# Design review: a minibinder for an Aeromonas N-acetyltransferase domain-containing protein

The target is an N-acetyltransferase domain-containing protein from Aeromonas.

Target sequence: MIRPLSATDLDAAVEIWYQASVQAHDFIPAAFWHEQQAAMRNIYLPAGKNWVYEEEGQLLGFISWYQGSVAALFISPDHQLHGLGRQLLEHLKAQYDRLELTVYAENEQARRFYCRNGFKEGEQQLCEHSGHPELVMHWQRG

Starting binder sequence: MKLSFEELEDQEEMMEFIKELEKAEGFDEAIAIVREMLKKFKQATLEEKGFVENVLDYVKENEDYDDFEDWKNVMVKFLKFLVLKR

Predicted structure:
């Protein structure tokens, strides 16, 4: 079920992030993901508050929160149709009155997911690294 | 745009902390170096300082956490980015 991420989960969480990211961005070389894996494991996940969805000893997804933002939400590719993303997101909503995040404007699947889960699209900006449009999305209780 | 004298002094001092970090031989030493660096890092925002402090707290609380050399190398790269992006 849902529980806090522990240090022994880091490798599995990074693997879920890697697999989901490669599937979403098939034009990105594996070398970039290898370099980002170490930063994800040693910097970004430790800096945030994280929860995992675990079933029978297997991590199926995780969510990361940092200072009001949903910094990451990743589900194992084999389990994306089972509502795990919503369950992890509801776990954050139970703890915080407001959440925000950014998604690429072109990522219509993610935008639909967050809208279905009570987020509203807000300001548009350009990603400093990619130049692609991003939307800031907001949720608040009530 | 040119950095002010104070900004150049801050950057130089932060790079000296990073050189000390590169020589650190264990988590306790490395954490102490980075915490002292953050106290003196005038150009870092409160958000940047808080972000790094969270990483250090996590590593401190999880003492069997990781390979020290790999963690140190990633932390050195990240701190250099923070110092030099100004």

All structures and effects described here are computed predictions, not measurements, and real binding may differ.

## Y58→I

The binder is changed by Y58→I in helix 3, and predicted binding is severely impaired. The original tyrosine lies against target A7, L10 and P46 and hydrogen-bonds to the backbone of A7. With isoleucine, the binder cannot be placed reliably on the target. The short, branched side chain probably cannot cover the same surface as the ring, and it has no hydroxyl to offer. Y58 stays.

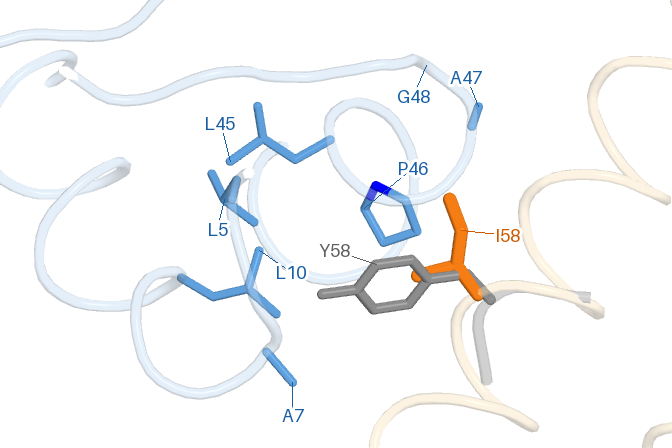
Y58→I overlaid on the earlier design's pose, with the old side chain in gray, the new one in orange and target residues, including A7, L10 and P46, in blue. Dashes in these pictures mark polar contacts in a single prediction; a bond that most other predictions lack is treated as absent in the text.

## V74→L

Predicted affinity following V74→L, in helix 4, turns out much lower. Valine nestles among A38, A39, N42 and I43 on a helical stretch of the target, whereas the leucine design yields no dependable complex. Both side chains are hydrophobic, so the likely problem is space: leucine reaches farther and may hold the helices apart. The starting design remains the best so far.

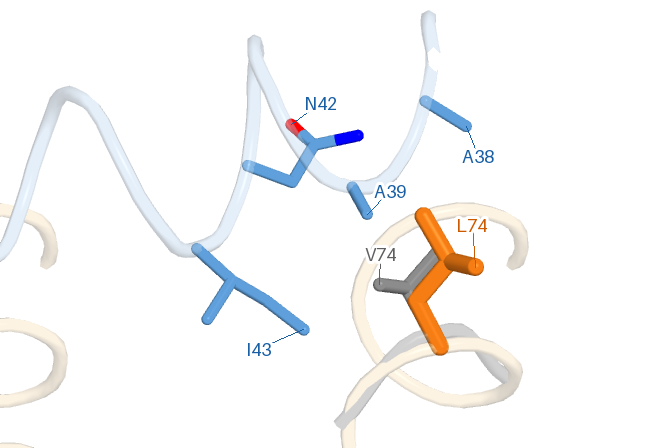
V74→L beside target A38, A39, N42 and I43.

## E47→R

This design has E47→R in helix 3, and its computed affinity is greatly improved. Glutamate engages the target only through a hydrogen bond from its own backbone to Y66. Arginine keeps that bond, rests along target Y66 and Q67, and hydrogen-bonds to their backbones and to S69. Elsewhere, binder K85 gains a salt bridge with target E128.

Arginine's long side chain ends in hydrogen-bond donors, which plausibly suit backbone carbonyls that glutamate, an acceptor, cannot satisfy. The mutation is carried forward in the new best design so far.

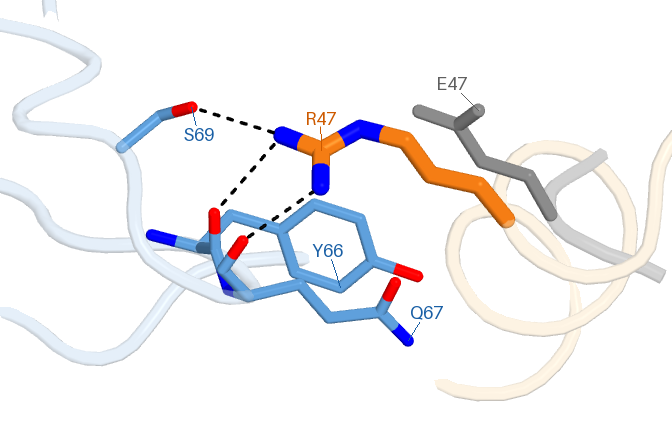
E47→R with target Y66, Q67 and S69.

## F78→V

Carrying F78→V in helix 4, the binder is expected to attach far less firmly than the best design so far. Phenylalanine spans target I43 and Y44, but valine reaches only I43, and binder V74 also loses its contact with target N42. The smaller side chain seems to leave a hydrophobic patch partly uncovered and to loosen the packing a turn away. F78 is retained.

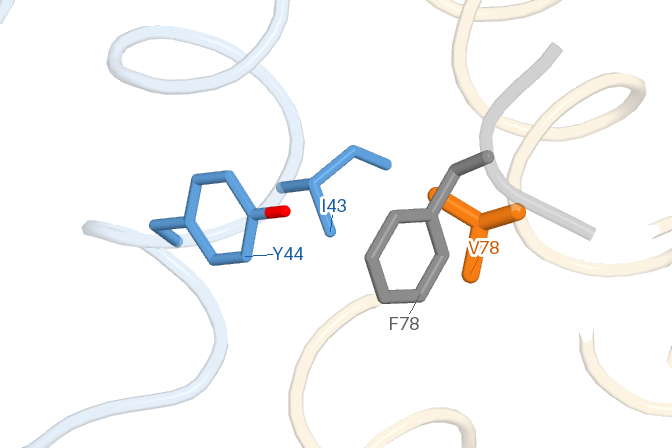
F78→V next to target I43 and Y44.

## F81→Y

The helix 4 mutation F81→Y leaves predicted affinity about where it is. Either ring sits against target H129, and the tyrosine adds a hydrogen bond to target E128. Meanwhile, the bond between binder Y65 and target N42 disappears. The changes may offset each other, or the new bond may be worth little more than the bonds to water it replaces. The mutation is not adopted.

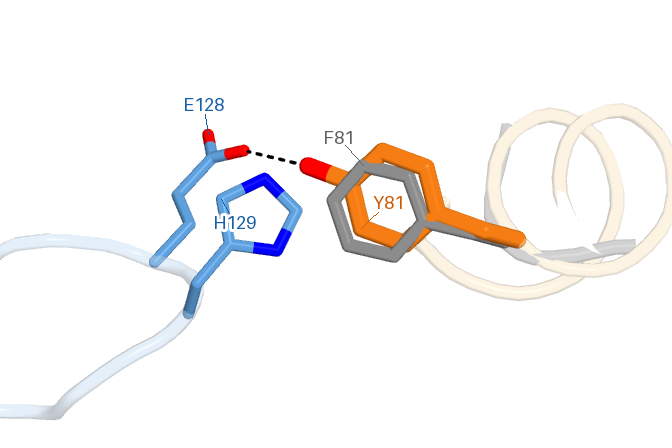
F81→Y near target E128 and H129.

## M75→W

When M75→W is introduced into helix 4 of the best design so far, modelled binding is weakened. Tryptophan preserves methionine's contact with target I43 and adds a hydrogen bond to the backbone of target N42, while binder V55 picks up target P46. However, binder F78 parts from target Y44, and binder Y65 loses its bond to N42. Accommodating the bulky indole appears to cost its neighbours more than it contributes, and M75 stays.

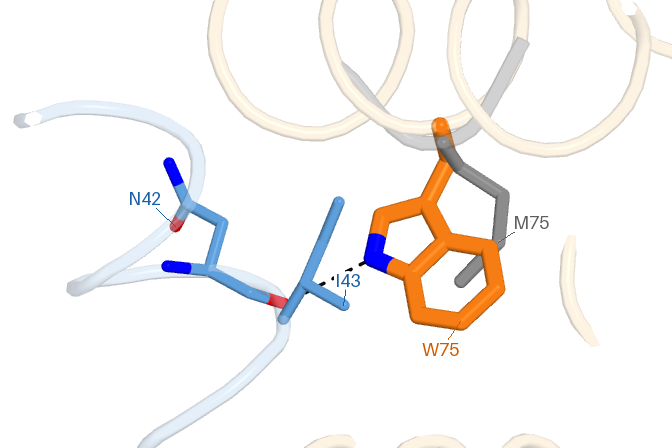
M75→W alongside target N42 and I43.

## F78→L

Changing the binder by F78→L brings a large predicted impairment in binding. Where phenylalanine covers target I43 and Y44, leucine leaves the binder without a trustworthy placement. Together with the valine result, this suggests that hydrophobicity alone is insufficient at this helix 4 position, and that the reach and flat face of the ring matter. Phenylalanine is kept.

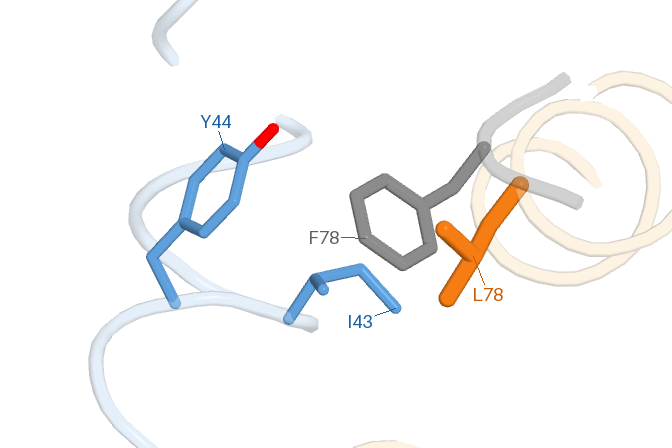
F78→L with target I43 and Y44.

## V55→S

Computed affinity following V55→S, in helix 3, comes out lower. Valine touches target I43 and A47, and serine touches only I43. Binder R47 loses its bonds to the backbone of target Y66 and Q67 as well as its packing against Q67, and binder E48 comes close to target E128, another negative charge. New contacts from binder Y65 to target A7 and T8 do not make up the difference. A small polar residue probably seats the helix poorly on this nonpolar surface. V55 is retained.

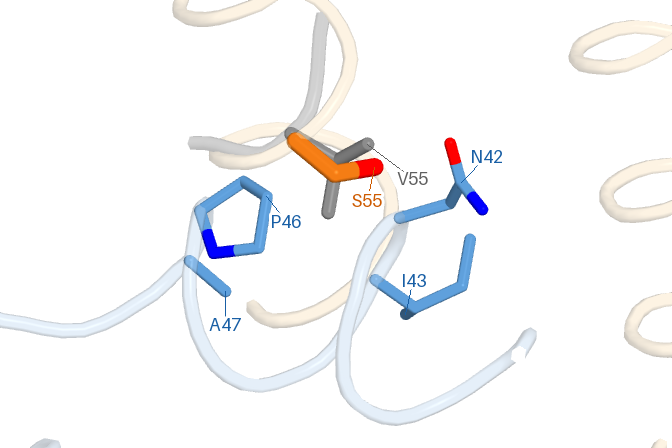
V55→S facing target N42, I43, P46 and A47.

## Y65→F

With Y65→F at the end of helix 3, predicted affinity worsens. Removing the hydroxyl trades a hydrogen bond to target N42 for packing against target L10 and N42, and binder D66 gains a salt bridge with target R41. Farther away, binder R47 loses its hydrogen bonding and packing with target Y66. That distant loss may matter more than the local one, since the F81→Y design gives up the N42 bond at no net cost. Y65 stays.

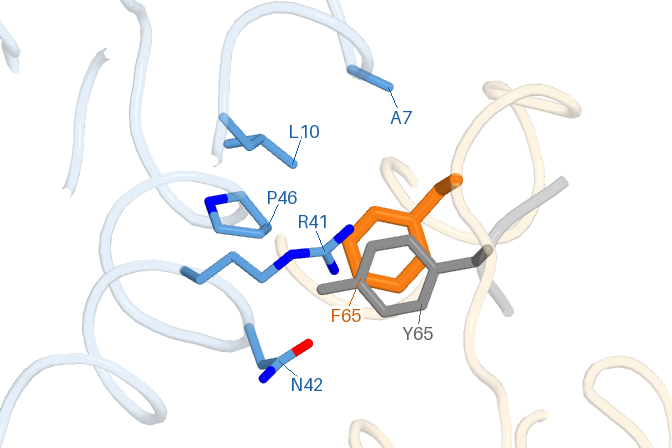
Y65→F among target A7, L10, R41, N42 and P46.

## F51→Y

Carrying F51→Y in helix 3, the binder is predicted to attach about as firmly as before. The ring still meets target Y44, A47 and Y66 and the backbone bond to Y66 persists, but contact with target I43 is lost. Binder Y65 exchanges its bond to target N42 for packing against A7 and T8 and a backbone bond to R41. The site apparently tolerates a hydroxyl without benefiting from it, and F51 is kept.

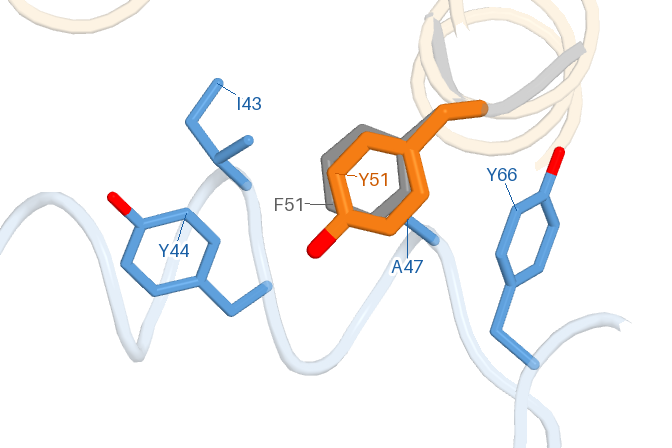
F51→Y with target I43, Y44, A47 and Y66.

## N54→Y

The mutation N54→Y, in helix 3, sharply weakens predicted affinity. Asparagine sits against target A47 and hydrogen-bonds to its backbone. No credible bound arrangement emerges with tyrosine. A compact amide suits such a close approach to the target's main chain, where a large ring probably neither fits nor reproduces the bond. The mutation is dropped.

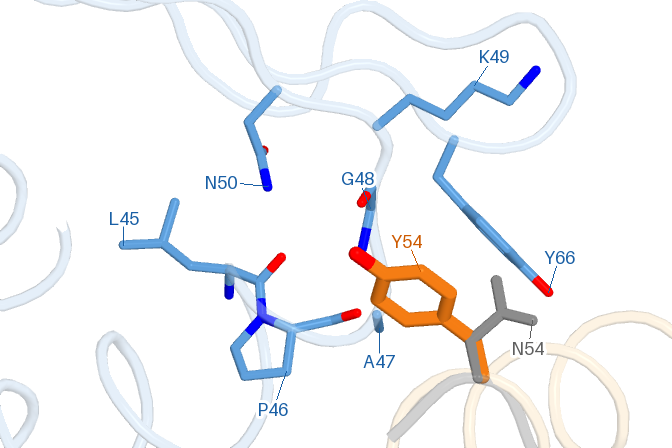
N54→Y overlaid on the earlier design's pose, near target P46, A47, G48 and Y66.

## Y58→L

When Y58→L enters the best design so far, modelled binding is greatly weakened. In that design the helix 3 tyrosine covers target A7, L10 and P46, while with leucine the binder's position becomes uncertain. The tyrosine has no hydrogen bond to A7 in this background, so the result points toward the ring's size and shape as what leucine fails to replace. Y58 is retained.

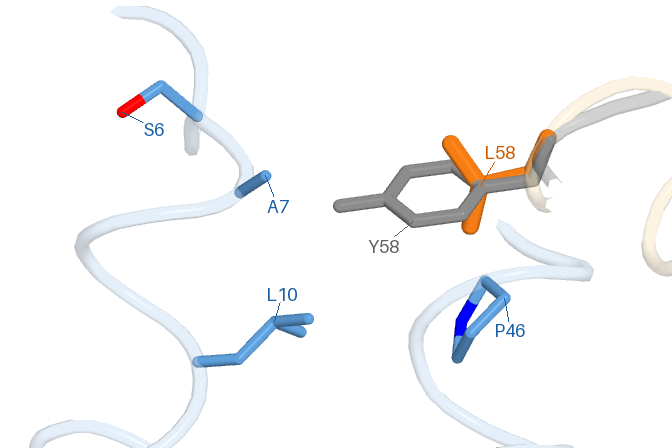
Y58→L overlaid on the earlier design's pose, with target S6, A7, L10 and P46.

## Y58→V

The binder is changed by Y58→V, and a steep fall in predicted binding follows. There is again no reliable complex to set against tyrosine's contacts with target A7, L10 and P46. Valine, leucine and isoleucine all fare badly here, which supports the inference that this patch needs a broad aromatic surface. The best design so far is unchanged.

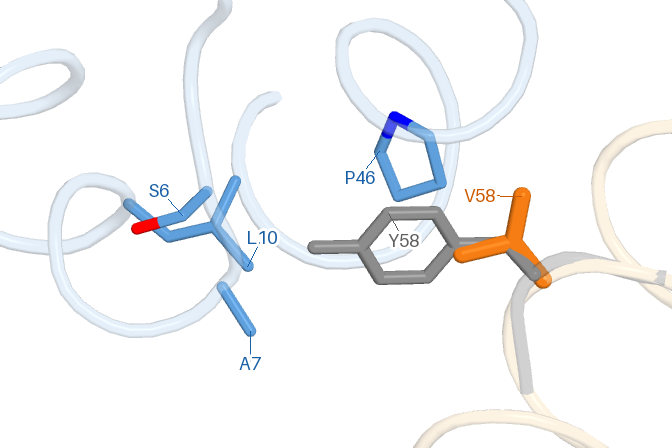
Y58→V beside target S6, A7, L10 and P46.

## R47→K

Predicted affinity after R47→K, in helix 3, turns out lower. Lysine still lies along target Y66 and Q67, and its own backbone still bonds to Y66. It lacks arginine's hydrogen bonds to the backbones of those residues and to target S69. Because the positive charge is conserved, arginine's advantage likely comes from the reach and spread of donors on its guanidinium group. R47 stays.

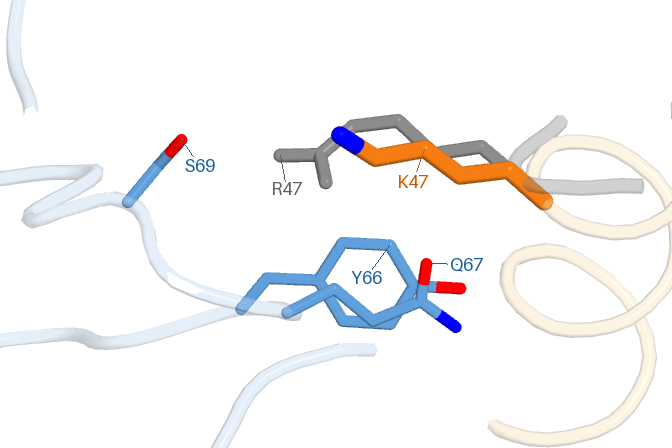
R47→K next to target Y66, Q67 and S69.

## K85→W

This design has K85→W in helix 4, and its computed affinity is much worse. Lysine forms a salt bridge with target E128, whereas tryptophan finds no lasting contact with the target. Losing the charge pair is the simplest explanation, and the large nonpolar ring appears to offer nothing in exchange. Lysine is kept.

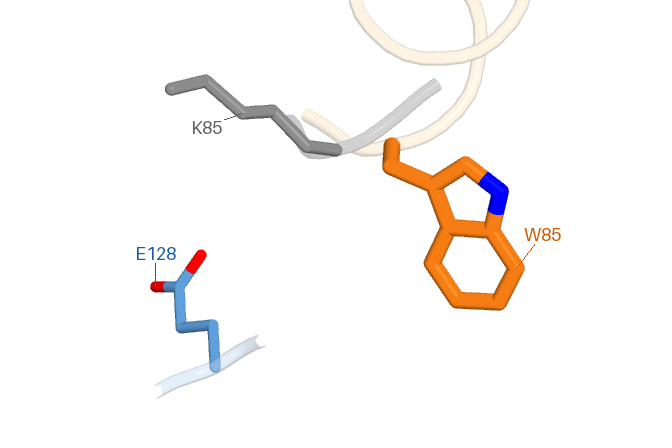
K85→W and target E128.

## V74→S

Carrying V74→S in helix 4, the binder is expected to attach more firmly. Serine gives up valine's contacts with target A38 and A39, stays against N42 and I43, and adds a hydrogen bond to N42. Binder W71 loses touch with N42, and binder Y65 swaps its bond to that residue for packing against target A7 and T8 and a backbone bond to R41.

Read alongside V74→L, this suggests a tight site where a small hydroxyl can pair with the target's amide. V74→S joins E47→R in the best design so far.

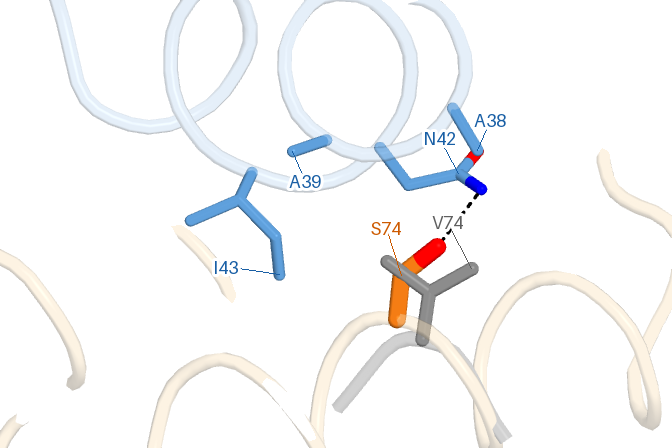
V74→S among target A38, A39, N42 and I43.

## V55→I

The helix 3 mutation V55→I weakens predicted affinity. Isoleucine adds target P46 to valine's contacts with I43 and A47, and other contacts rearrange. Binder R47 gains a hydrogen bond to target Q67 but loses those to S69 and the Y66 backbone. Binder Y58 bonds to the backbone of target A7 and cedes target L10 to binder Y65.

The extra bulk may nudge the helix out of position. Serine here also disturbs R47, so valine looks like the closest fit, and it stays.

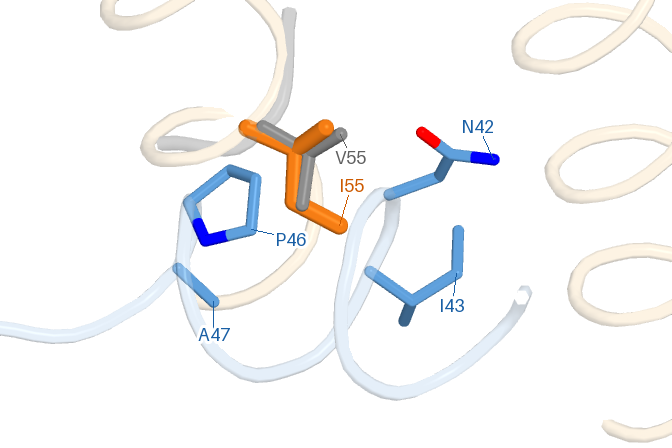
V55→I with target N42, I43, P46 and A47.

## N54→G

When N54→G is introduced into the best design so far, predicted binding is far weaker. Glycine only grazes target P46 and A47 and lacks asparagine's bond to the A47 backbone. Binder R47 loses its hold on target Y66, though it gains a bond to Q67, and binder Y65 gains contact with target L10 and a bond to N42. Glycine may also destabilize helix 3. With tyrosine faring poorly too, asparagine's size and hydrogen bonding both seem important. N54 is retained.

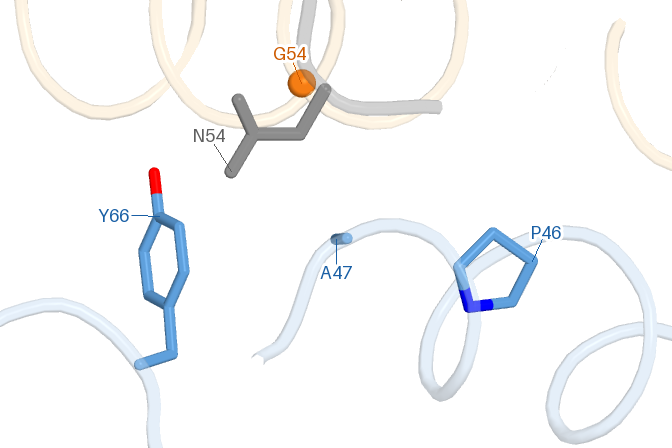
N54→G near target P46, A47 and Y66.

## D66→F

The binder is changed by D66→F, in the loop between helices 3 and 4, and predicted binding is enhanced. Aspartate's salt bridge with target R41 gives way to a ring resting on target L10, N42 and P46. Binder V55 now reaches P46, binder W71 regains N42, and binder Y58 leaves L10 while bonding to the backbone of target A7. Covering this largely nonpolar patch is probably worth more than the charge pair it replaces. The mutation is carried forward.

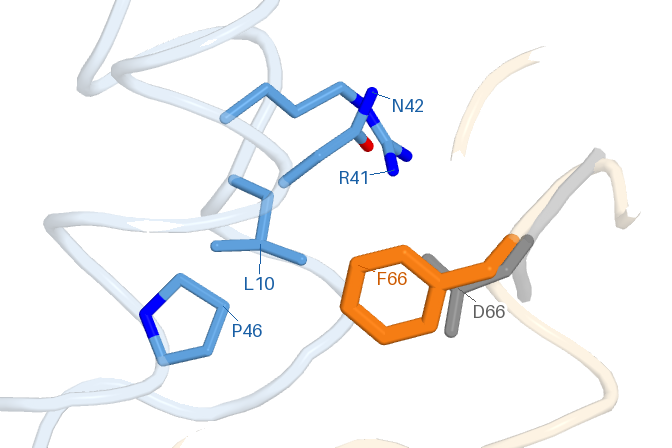
D66→F beside target L10, R41, N42 and P46.

## E47→R, D66→F and V74→S together

The best design overall combines E47→R, D66→F and V74→S. Its predicted binding is far better than that of the starting design, and its interface is modelled with confidence.

Final binder sequence: MKLSFEELEDQEEMMEFIKELEKAEGFDEAIAIVREMLKKFKQATLREKGFVENVLDYVKENEDYFDFEDWKNSMVKFLKFLVLKR

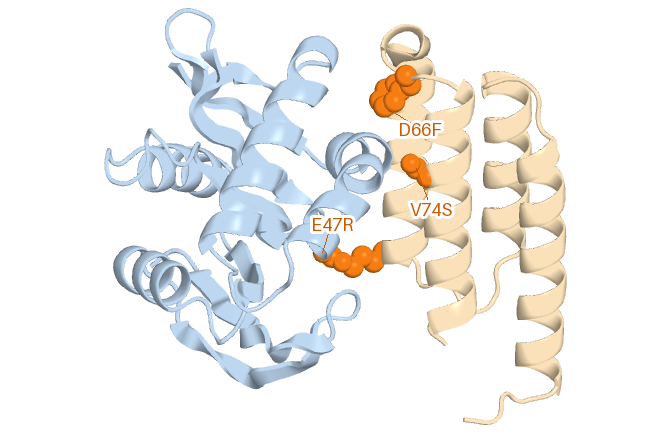
The whole final complex, with the target in pale blue, the binder in pale orange and the side chains that differ from the start as orange spheres.

## What this target wants from a binder

The predictions favor a hydrophobic core in which binder F51, V55, M75 and F78 gather around target I43, with nearby contacts to Y44, P46 and A47. Binder position 51 accepts phenylalanine or tyrosine. Among the residues tried, valine does best at 55, methionine at 75 and phenylalanine at 78. The adjoining target patch of A7, L10 and P46 favors aromatic cover from binder Y58 and F66, and tyrosine is preferred to phenylalanine at binder position 65.

Around that core, the predictions favor well-placed polar groups on the binder: arginine at 47 for target S69 and the backbone of Y66 and Q67, asparagine at 54 for the backbone of target A47, serine at 74 for target N42, and lysine at 85 for target E128.

They argue against aliphatic replacements for the binder's rings at 58 and 78, added bulk at 54, 55, 74 or 75, glycine at 54, serine at 55 and tryptophan at 85. A new local contact often comes with losses elsewhere, so each mutation is best judged across the whole interface, with particular attention to the hydrogen bonds of binder R47.